# Mutations in a nanobody designed against a Hyphomonas LuxR family regulator

The starting design was a 126-residue nanobody modelled against a LuxR family transcriptional regulator from Hyphomonas. All structures and effects on binding were computed, not measured.

Target sequence: MARTLEPLRQFFRDCRDAVTFRDLRAASASYYETTHVVMASYMHYPPVGARDFDGQIRVGEFGYPEDWRETYLKEQLHLCDPLARRAVNFTRPYFWSESSQLPNLTPEESDYLQRVAAQNLGEGIGIPLFGPAGRNGYAALGFGRRKIPSTDEVLELQAASQMGHLVYCRLLLRELPDGTNLSAREREILRWVARGRTNSQIAEVLHLSRNTVETYIRRCFEKLDVNDRVSAALRGIALGMVD

Starting nanobody: QVQLVESGGGLVQPGGSLRLSCAASGSVSRVYPSGWYRQAPGKQRELVAHIFGNGDLKYADSVKGRFTISRDNAKNTVYLQMNSLKPEDTAVYYCNEQHSKRYGSGRIWSDEYDSWGQGTQVTVSS

Here is the predicted structure of the unmutated complex.
Amino acid sequence: MARTLEPLRQFFRDCRDAVTFRDLRAASASYYETTHVVMASYMHYPPVGARDFDGQIRVGEFGYPEDWRETYLKEQLHLCDPLARRAVNFTRPYFWSESSQLPNLTPEESDYLQRVAAQNLGEGIGIPLFGPAGRNGYAALGFGRRKIPSTDEVLELQAASQMGHLVYCRLLLRELPDGTNLSAREREILRWVARGRTNSQIAEVLHLSRNTVETYIRRCFEKLDVNDRVSAALRGIALGMVD
Amino acid sequence: QVQLVESGGGLVQPGGSLRLSCAASGSVSRVYPSGWYRQAPGKQRELVAHIFGNGDLKYADSVKGRFTISRDNAKNTVYLQMNSLKPEDTAVYYCNEQHSKRYGSGRIWSDEYDSWGQGTQVTVSS
Repeated sequence: MARTLEPLRQFFRDCRDAVTFRDLRAASASYYETTHVVMASYMHYPPVGARDFDGQIRVGEFGYPEDWRETYLKEQLHLCDPLARRAVNFTRPYFWSESSQLPNLTPEESDYLQRVAAQNLGEGIGIPLFGPAGRNGYAALGFGRRKIPSTDEVLELQAASQMGHLVYCRLLLRELPDGTNLSAREREILRWVARGRTNSQIAEVLHLSRNTVETYIRRCFEKLDVNDRVSAALRGIALGMVD
Repeated sequence: QVQLVESGGGLVQPGGSLRLSCAASGSVSRVYPSGWYRQAPGKQRELVAHIFGNGDLKYADSVKGRFTISRDNAKNTVYLQMNSLKPEDTAVYYCNEQHSKRYGSGRIWSDEYDSWGQGTQVTVSS
């Protein structure tokens, strides 16, 4: 029997209307009740250069054993979980059973895989998620020990997870301080800085004096709250100011 | 632990105005997203107005142009100015603040949670 798309459409409407992280969590829980998902977790990864780079935010965790959830958070096991660590390089979901076949597993990753196997969680999928200006995420959805989801179900879960990630990013960015407003000229200068040009090269390209370029760069550093060119480029990229 | 206390409710005639206040107790080093909700008898609680951490605002369609949410960070207080009140605005009004827990010396932010006030009654009678 073919599944209807109405639960997914309702989730999209709930995502459109979400105002708080609680709204998003409730929408996710309601959607998962229509699926084979019995355990879910979500991680958001601020990009390098972002003002919140050292933080990770998790939204909508349910169904995992409490002791395992607490251990995972306290020991920061996302740093050892090969699917979570490597998700930025994935172009598709991975079943949990595929983890042992990943190339070049470190001893820490191998140890994690033994530890999570001992939890007897059954099968699930890890879904890479991608957001604005490199603001990525990862969802881990467990089906328990008896379910083998169809390809269509995996695609629907991927679509739902990607939408939820975009909403999460929207809500999070509204919590962060207003973005830095660089002038058009300052953005132009920063673009060339991010491409590795020297001040003399930038001056030549833009038909400006070297001193003028230095002044614009100083303004960029002040507005971006950084002290060097590498940090300026990374923050510019993370703020979506460099194409 | 953050506690939220609403005040400013009462009885008012149609067309009148009220200003609700929501004071947060406790030390908060950052601006949290905040909002006002209302619940009329026999109805579900609904969003009235929300102010995001970055200052963006959202209003329910039924109150746009009549209500204004604002925040005084120095006093940790969120306000709802309600003008041109109508009998349909009669409800208990609740304030809300969004929070998160941190783990790993601040490197991991756990599940988000909400704080709610006790509510304040607004009655608009003809």

Numbering ran sequentially along each chain. The nanobody's CDR2 loop lay against target Val19 and Arg174. Its CDR3 loop reached from target Thr20, Phe21 and Arg22, past Gln56 and Arg58, to Leu73, Gln76 and His78. Each candidate was made by mutating the baseline, the best nanobody up to that point.

## Trp109 to Leu

In CDR3, Trp109 only grazed target Gln56, Ile57 and Arg58. With leucine in its place, predicted affinity increased, and the candidate became the baseline. Leu109 rested against target Gln56 and Arg58 and formed backbone hydrogen bonds with Ile57 and Val59. The smaller side chain probably let the loop pair with this target strand.

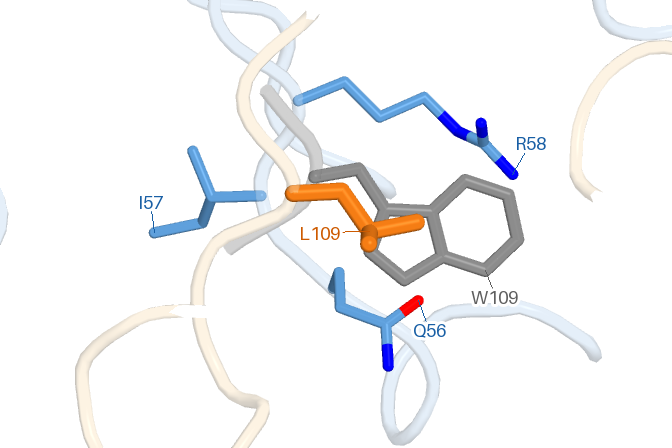
Trp109 to Leu, with the old side chain gray, the new one orange, and target Gln56, Ile57 and Arg58 blue. Dashes in these pictures mark polar contacts in a single prediction; a bond that most other predictions lack is treated as absent in the text.

## Ile51 to Val, Gly53 to His, Lys58 to Met and Tyr103 to Asn

Ile51 had no stable contact, Gly53 hydrogen-bonded to target Arg174 and Glu175, and Lys58 touched target Val19. Tyr103 hydrogen-bonded to target Glu70 and lay against Leu73 and Lys74. Computed binding went down sharply, and the baseline was kept. No reliable pose emerged. Losing the tyrosine ring may have mattered, but its effect was not isolated.

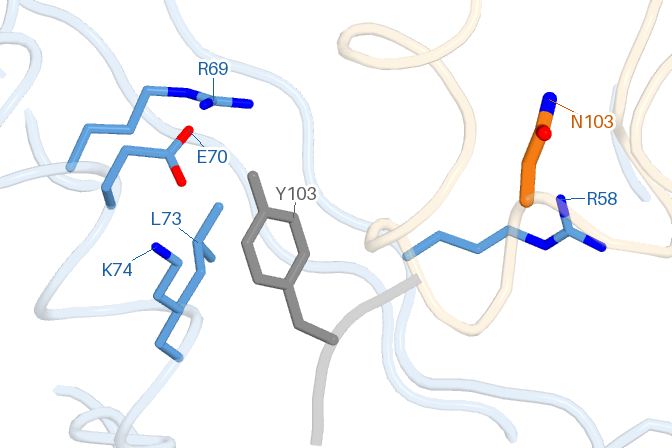
Tyr103 to Asn, overlaid on the baseline pose, with target Glu70, Leu73 and Lys74.

## Lys101 to Tyr, Ser110 to Leu, Tyr113 to Phe and Asp114 to Arg

Lys101 brushed target Glu70, Ser110 hydrogen-bonded to target Arg69, Tyr113 had no lasting contact, and Asp114 formed a salt bridge with target Arg22. Predicted affinity rose greatly, and all four mutations were carried forward.

Leu110 nestled against target Val59, Arg69 and Leu73, and Phe113 against target Phe21, Arg22 and Arg25. Arg114 made a backbone hydrogen bond to target Arg22, while Tyr101 had no steady partner. Elsewhere, binder Tyr37 gained hydrogen bonds to target Thr20 and Asp23, and binder Asp111 a salt bridge to target Arg58. Burial of nonpolar surface plausibly helped, though no single mutation could be credited.

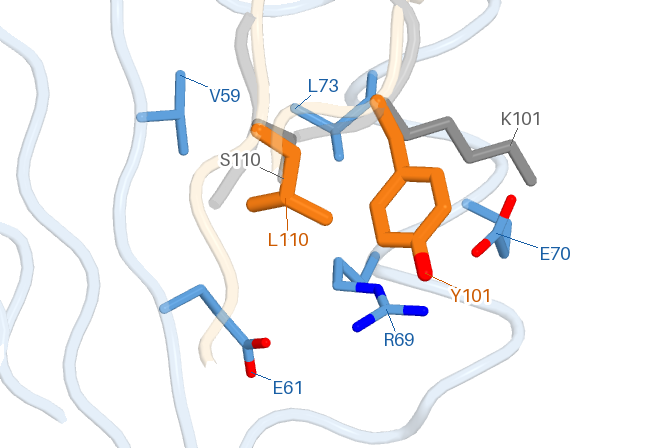
Ser110 to Leu and Lys101 to Tyr, with target Val59, Arg69, Glu70 and Leu73.

## Gln98 to Tyr

Gln98, near the start of CDR3, sat against target Phe21. Predicted binding was much weaker with tyrosine, so glutamine stayed. The complex could not be modelled with confidence; a rigid ring may have been too bulky for the space.

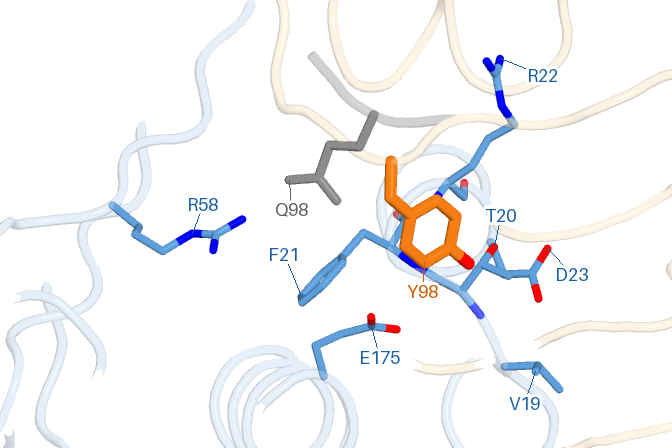
Gln98 to Tyr, overlaid on the baseline pose, with target Thr20, Phe21 and Glu175.

## His50 to Thr, Asn54 to Ile, Gly104 to Ser and Phe113 to Asp

His50 contacted target Val19, Thr20 and Glu175, and Asn54 held target Arg174. Gly104 skimmed target Leu73 and Gln76, while Phe113 covered target Phe21, Arg22 and Arg25. The predicted effect was strongly negative, and the set was dropped. No dependable pose was found, perhaps because both loops lost aromatic packing at once.

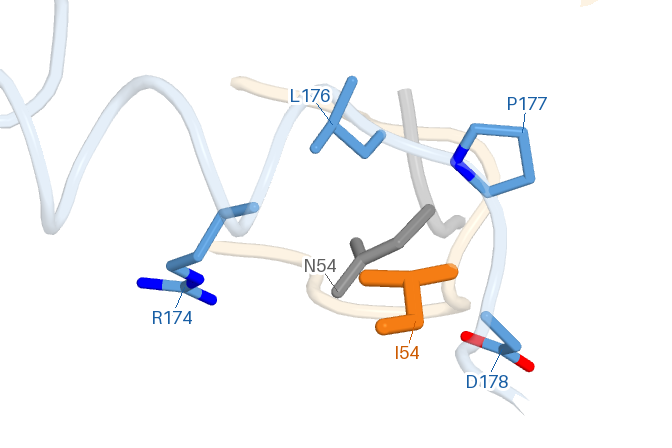
Asn54 to Ile, overlaid on the baseline pose, with target Arg174 and Leu176.

## Phe52 to Trp, Tyr103 to Ala, Gly104 to Leu and Leu109 to Pro

Phe52 touched target Val19 and Arg174. Tyr103 and, marginally, Gly104 met the target around Leu73, and Leu109 paired with target Ile57 and Val59. Predicted affinity fell steeply, leaving the baseline in place.

The nanobody shifted. Trp52 kept its partners and added a hydrogen bond to the target Val19 backbone, but Ala103, Leu104 and Pro109 made little or no contact. Proline lacks the backbone NH used in strand pairing, which probably contributed, as may the loss of Tyr103.

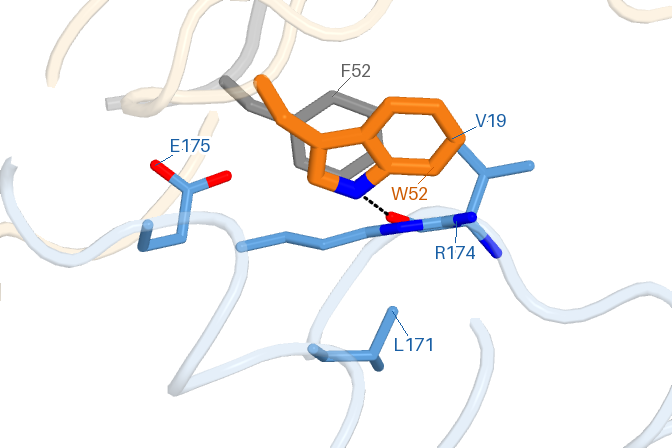
Phe52 to Trp, with target Val19, Arg174 and Glu175.

## Ser34 to Gln, Arg107 to Ile, Leu109 to Trp and Asp111 to Glu

Ser34 in CDR1 had no regular partner. Arg107, Leu109 and Asp111 bonded to the target strand's backbone, and Asp111 also engaged target Arg58 and Tyr168. Computed binding went down greatly, and none of the mutations was retained. The placement was uncertain, but changing three strand-pairing residues together may have disrupted their alignment.

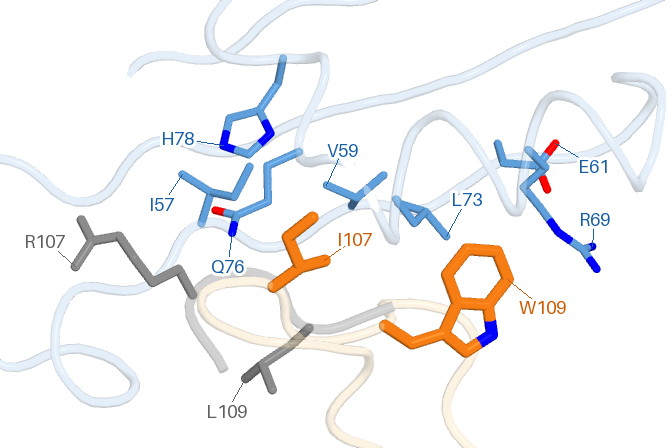
Leu109 to Trp and Arg107 to Ile, with target Ile57, Val59 and Leu73.

## Arg107 to Trp

Arg107 shared a backbone hydrogen bond with target Ile57. Predicted affinity decreased with tryptophan, and arginine was kept. Trp107 lodged among target Met43, Ile57, Val59, Leu73 and His78. However, backbone pairing with target Ile57 passed to binder Gly106 and Ile108, Leu109 lost its bond there, and Ile108 left target His78. The new packing apparently did not repay this rearrangement.

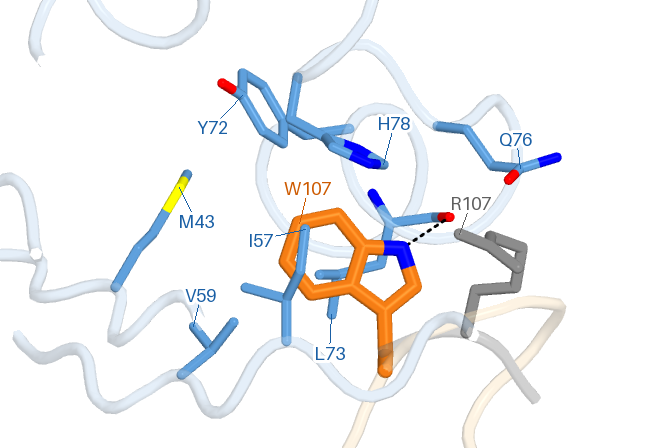
Arg107 to Trp, with the old binder overlaid on the new pose beside target Met43, Ile57, Leu73 and His78.

## Asn54 to Asp, Arg107 to Ile, Leu109 to Trp and Phe113 to Glu

Asn54 contacted target Arg174, Arg107 and Leu109 followed the target strand, and Phe113 lay on target Phe21, Arg22 and Arg25. Predicted binding was far weaker, and the baseline stood. No trustworthy pose resulted. Any attraction between the new acids and the target's arginines was probably outweighed by lost packing or strand pairing.

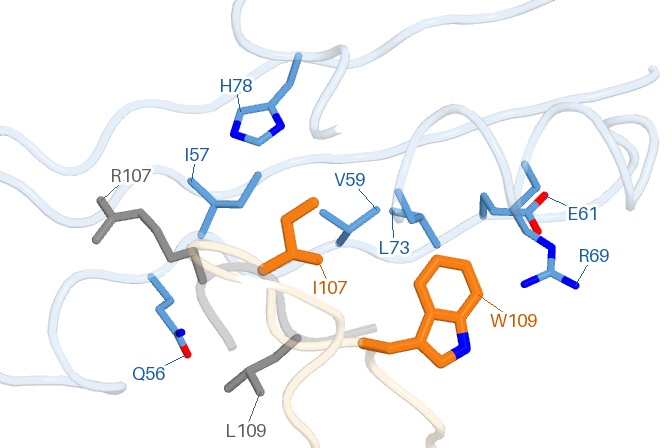
Leu109 to Trp and Arg107 to Ile, with target Gln56, Ile57 and Val59.

## Gly53 to Lys, Arg107 to Ile, Ile108 to Asp and Leu109 to Trp

Gly53 bonded to target Arg174 and Glu175. Between the strand-pairing Arg107 and Leu109, Ile108 fitted against target Val59, Leu73, Gln76 and His78. Predicted affinity fell sharply, and the candidate was discarded. Its pose was unresolved. A charge in a largely nonpolar site and the return of Trp109 were both plausible causes.

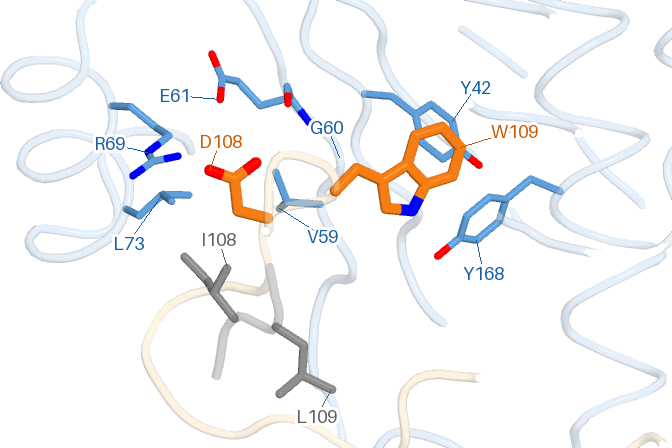
Leu109 to Trp and Ile108 to Asp, overlaid on the baseline pose, with target Val59, Arg69 and Leu73.

## Leu109 to Trp

Leu109 touched target Gln56 and paired with Ile57 and Val59. Restoring tryptophan alone had a negative predicted effect, so leucine remained. The nanobody moved, Trp109 found no stable contact, and binder Gly53, Arg107 and Ile108 also lost interactions. This suggested that Trp109 had burdened the combined candidates containing it, without accounting for their larger losses.

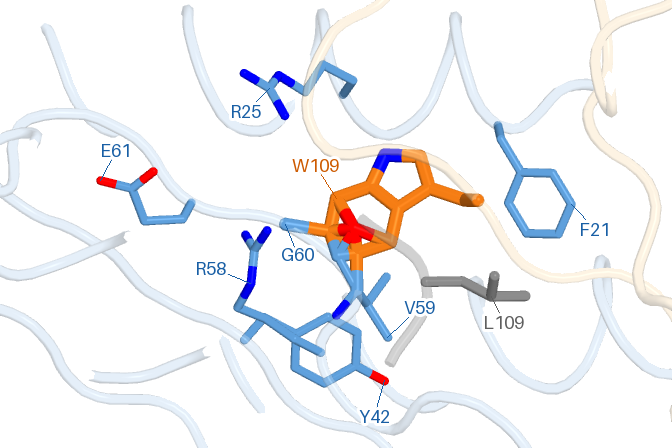
Leu109 to Trp, with the old binder overlaid on the new pose beside target Phe21, Arg58 and Val59.

## Lys58 to Val, Gln98 to Trp, Tyr103 to Leu and Gly106 to His

Lys58 met target Val19, Gln98 target Phe21, and Tyr103 target Glu70, Leu73 and Lys74. The Gly106 backbone bonded to target Gln56. Computed binding went down steeply, and the baseline was unchanged. There was no convincing pose to inspect, although the earlier tyrosine result made the large ring of Trp98 a likely contributor.

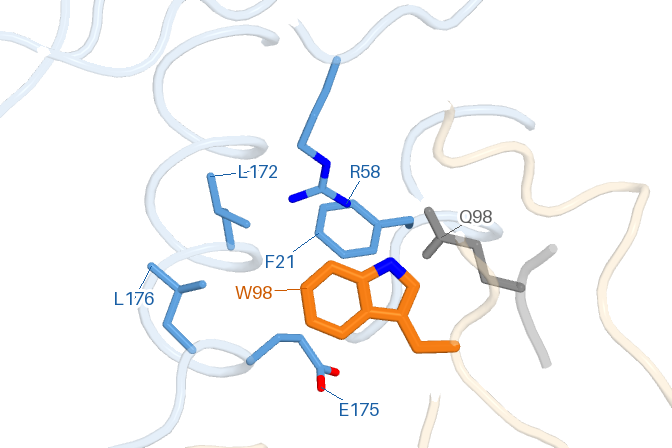
Gln98 to Trp, with target Phe21, Arg58 and Glu175.

## Gly53 to Lys, Gln98 to Glu, Tyr101 to Lys and Arg102 to Ser

Gly53 bonded through its backbone to target Arg174 and Glu175, and Gln98 touched target Phe21. Tyr101 had no persistent contact, and Arg102 scarcely reached target Gln56. Predicted affinity increased, making this candidate the baseline.

Lys53 lay against target Glu175, and Lys101 formed a salt bridge with target Glu70, although binder Glu112 lost one with target Arg69. Glu98, similar in size to glutamine, stayed on target Phe21 despite the like charge of target Glu175 nearby. Ser102 had no steady partner. Placing lysines beside acidic residues may have helped, but the contributions were not separated.

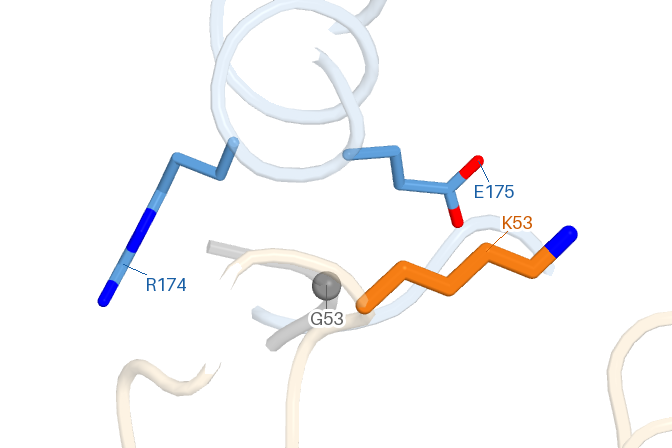
Gly53 to Lys, with target Arg174 and Glu175.

## Arg107 to Gln

Arg107 still paired with the backbone of target Ile57. With glutamine, predicted binding was much weaker, and the mutation was not kept. Gln107 preserved that bond, while binder Leu109 and Asp111 gained packing and binder Glu97 lost its salt bridge to target Arg22. These modest changes did not explain so large a fall.

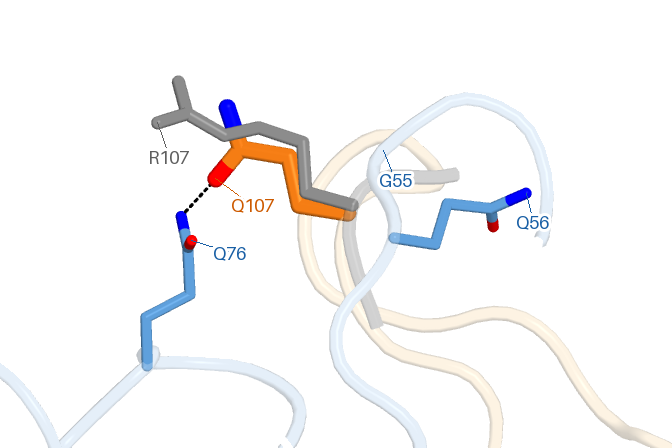
Arg107 to Gln, with target Gly55, Gln56 and Gln76.

## The final design and what the predictions favored

The best design combined Gly53 to Lys, Gln98 to Glu, Arg102 to Ser, Trp109 to Leu, Ser110 to Leu, Tyr113 to Phe and Asp114 to Arg, with position 101 back at lysine. Its interface was confidently modelled, and its predicted binding was far stronger than the starting design's.

Final nanobody: QVQLVESGGGLVQPGGSLRLSCAASGSVSRVYPSGWYRQAPGKQRELVAHIFKNGDLKYADSVKGRFTISRDNAKNTVYLQMNSLKPEDTAVYYCNEEHSKSYGSGRILLDEFRSWGQGTQVTVSS

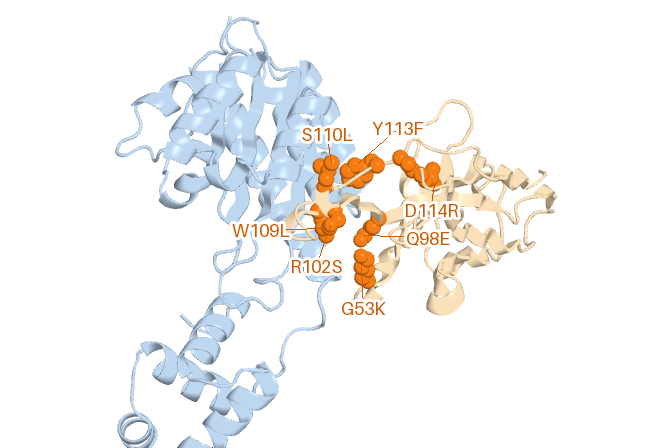
The final complex, with the target pale blue, the binder pale orange and side chains that differ from the start as orange spheres.

The predictions favored a CDR3 whose backbone paired with target Ile57 and Val59, with leucine at binder position 109, arginine at 107, and Asp111 facing target Arg58. Nonpolar side chains flanked this pairing: Tyr103, Ile108 and Leu110 around target Leu73, and Phe113 on target Phe21. In CDR2, the rings of His50 and Phe52 covered target Val19 and Arg174. Binder Asp56, Glu97, Lys53 and Lys101 offered opposite charges to target Arg174, Arg22, Glu175 and Glu70, respectively, though none was tested alone.

Single mutations argued against tyrosine at binder position 98, tryptophan at 109, and tryptophan or glutamine at 107. Less directly, the combined candidates disfavored proline in the paired strand, acids at 108 or 113, and removal of the Tyr103 ring.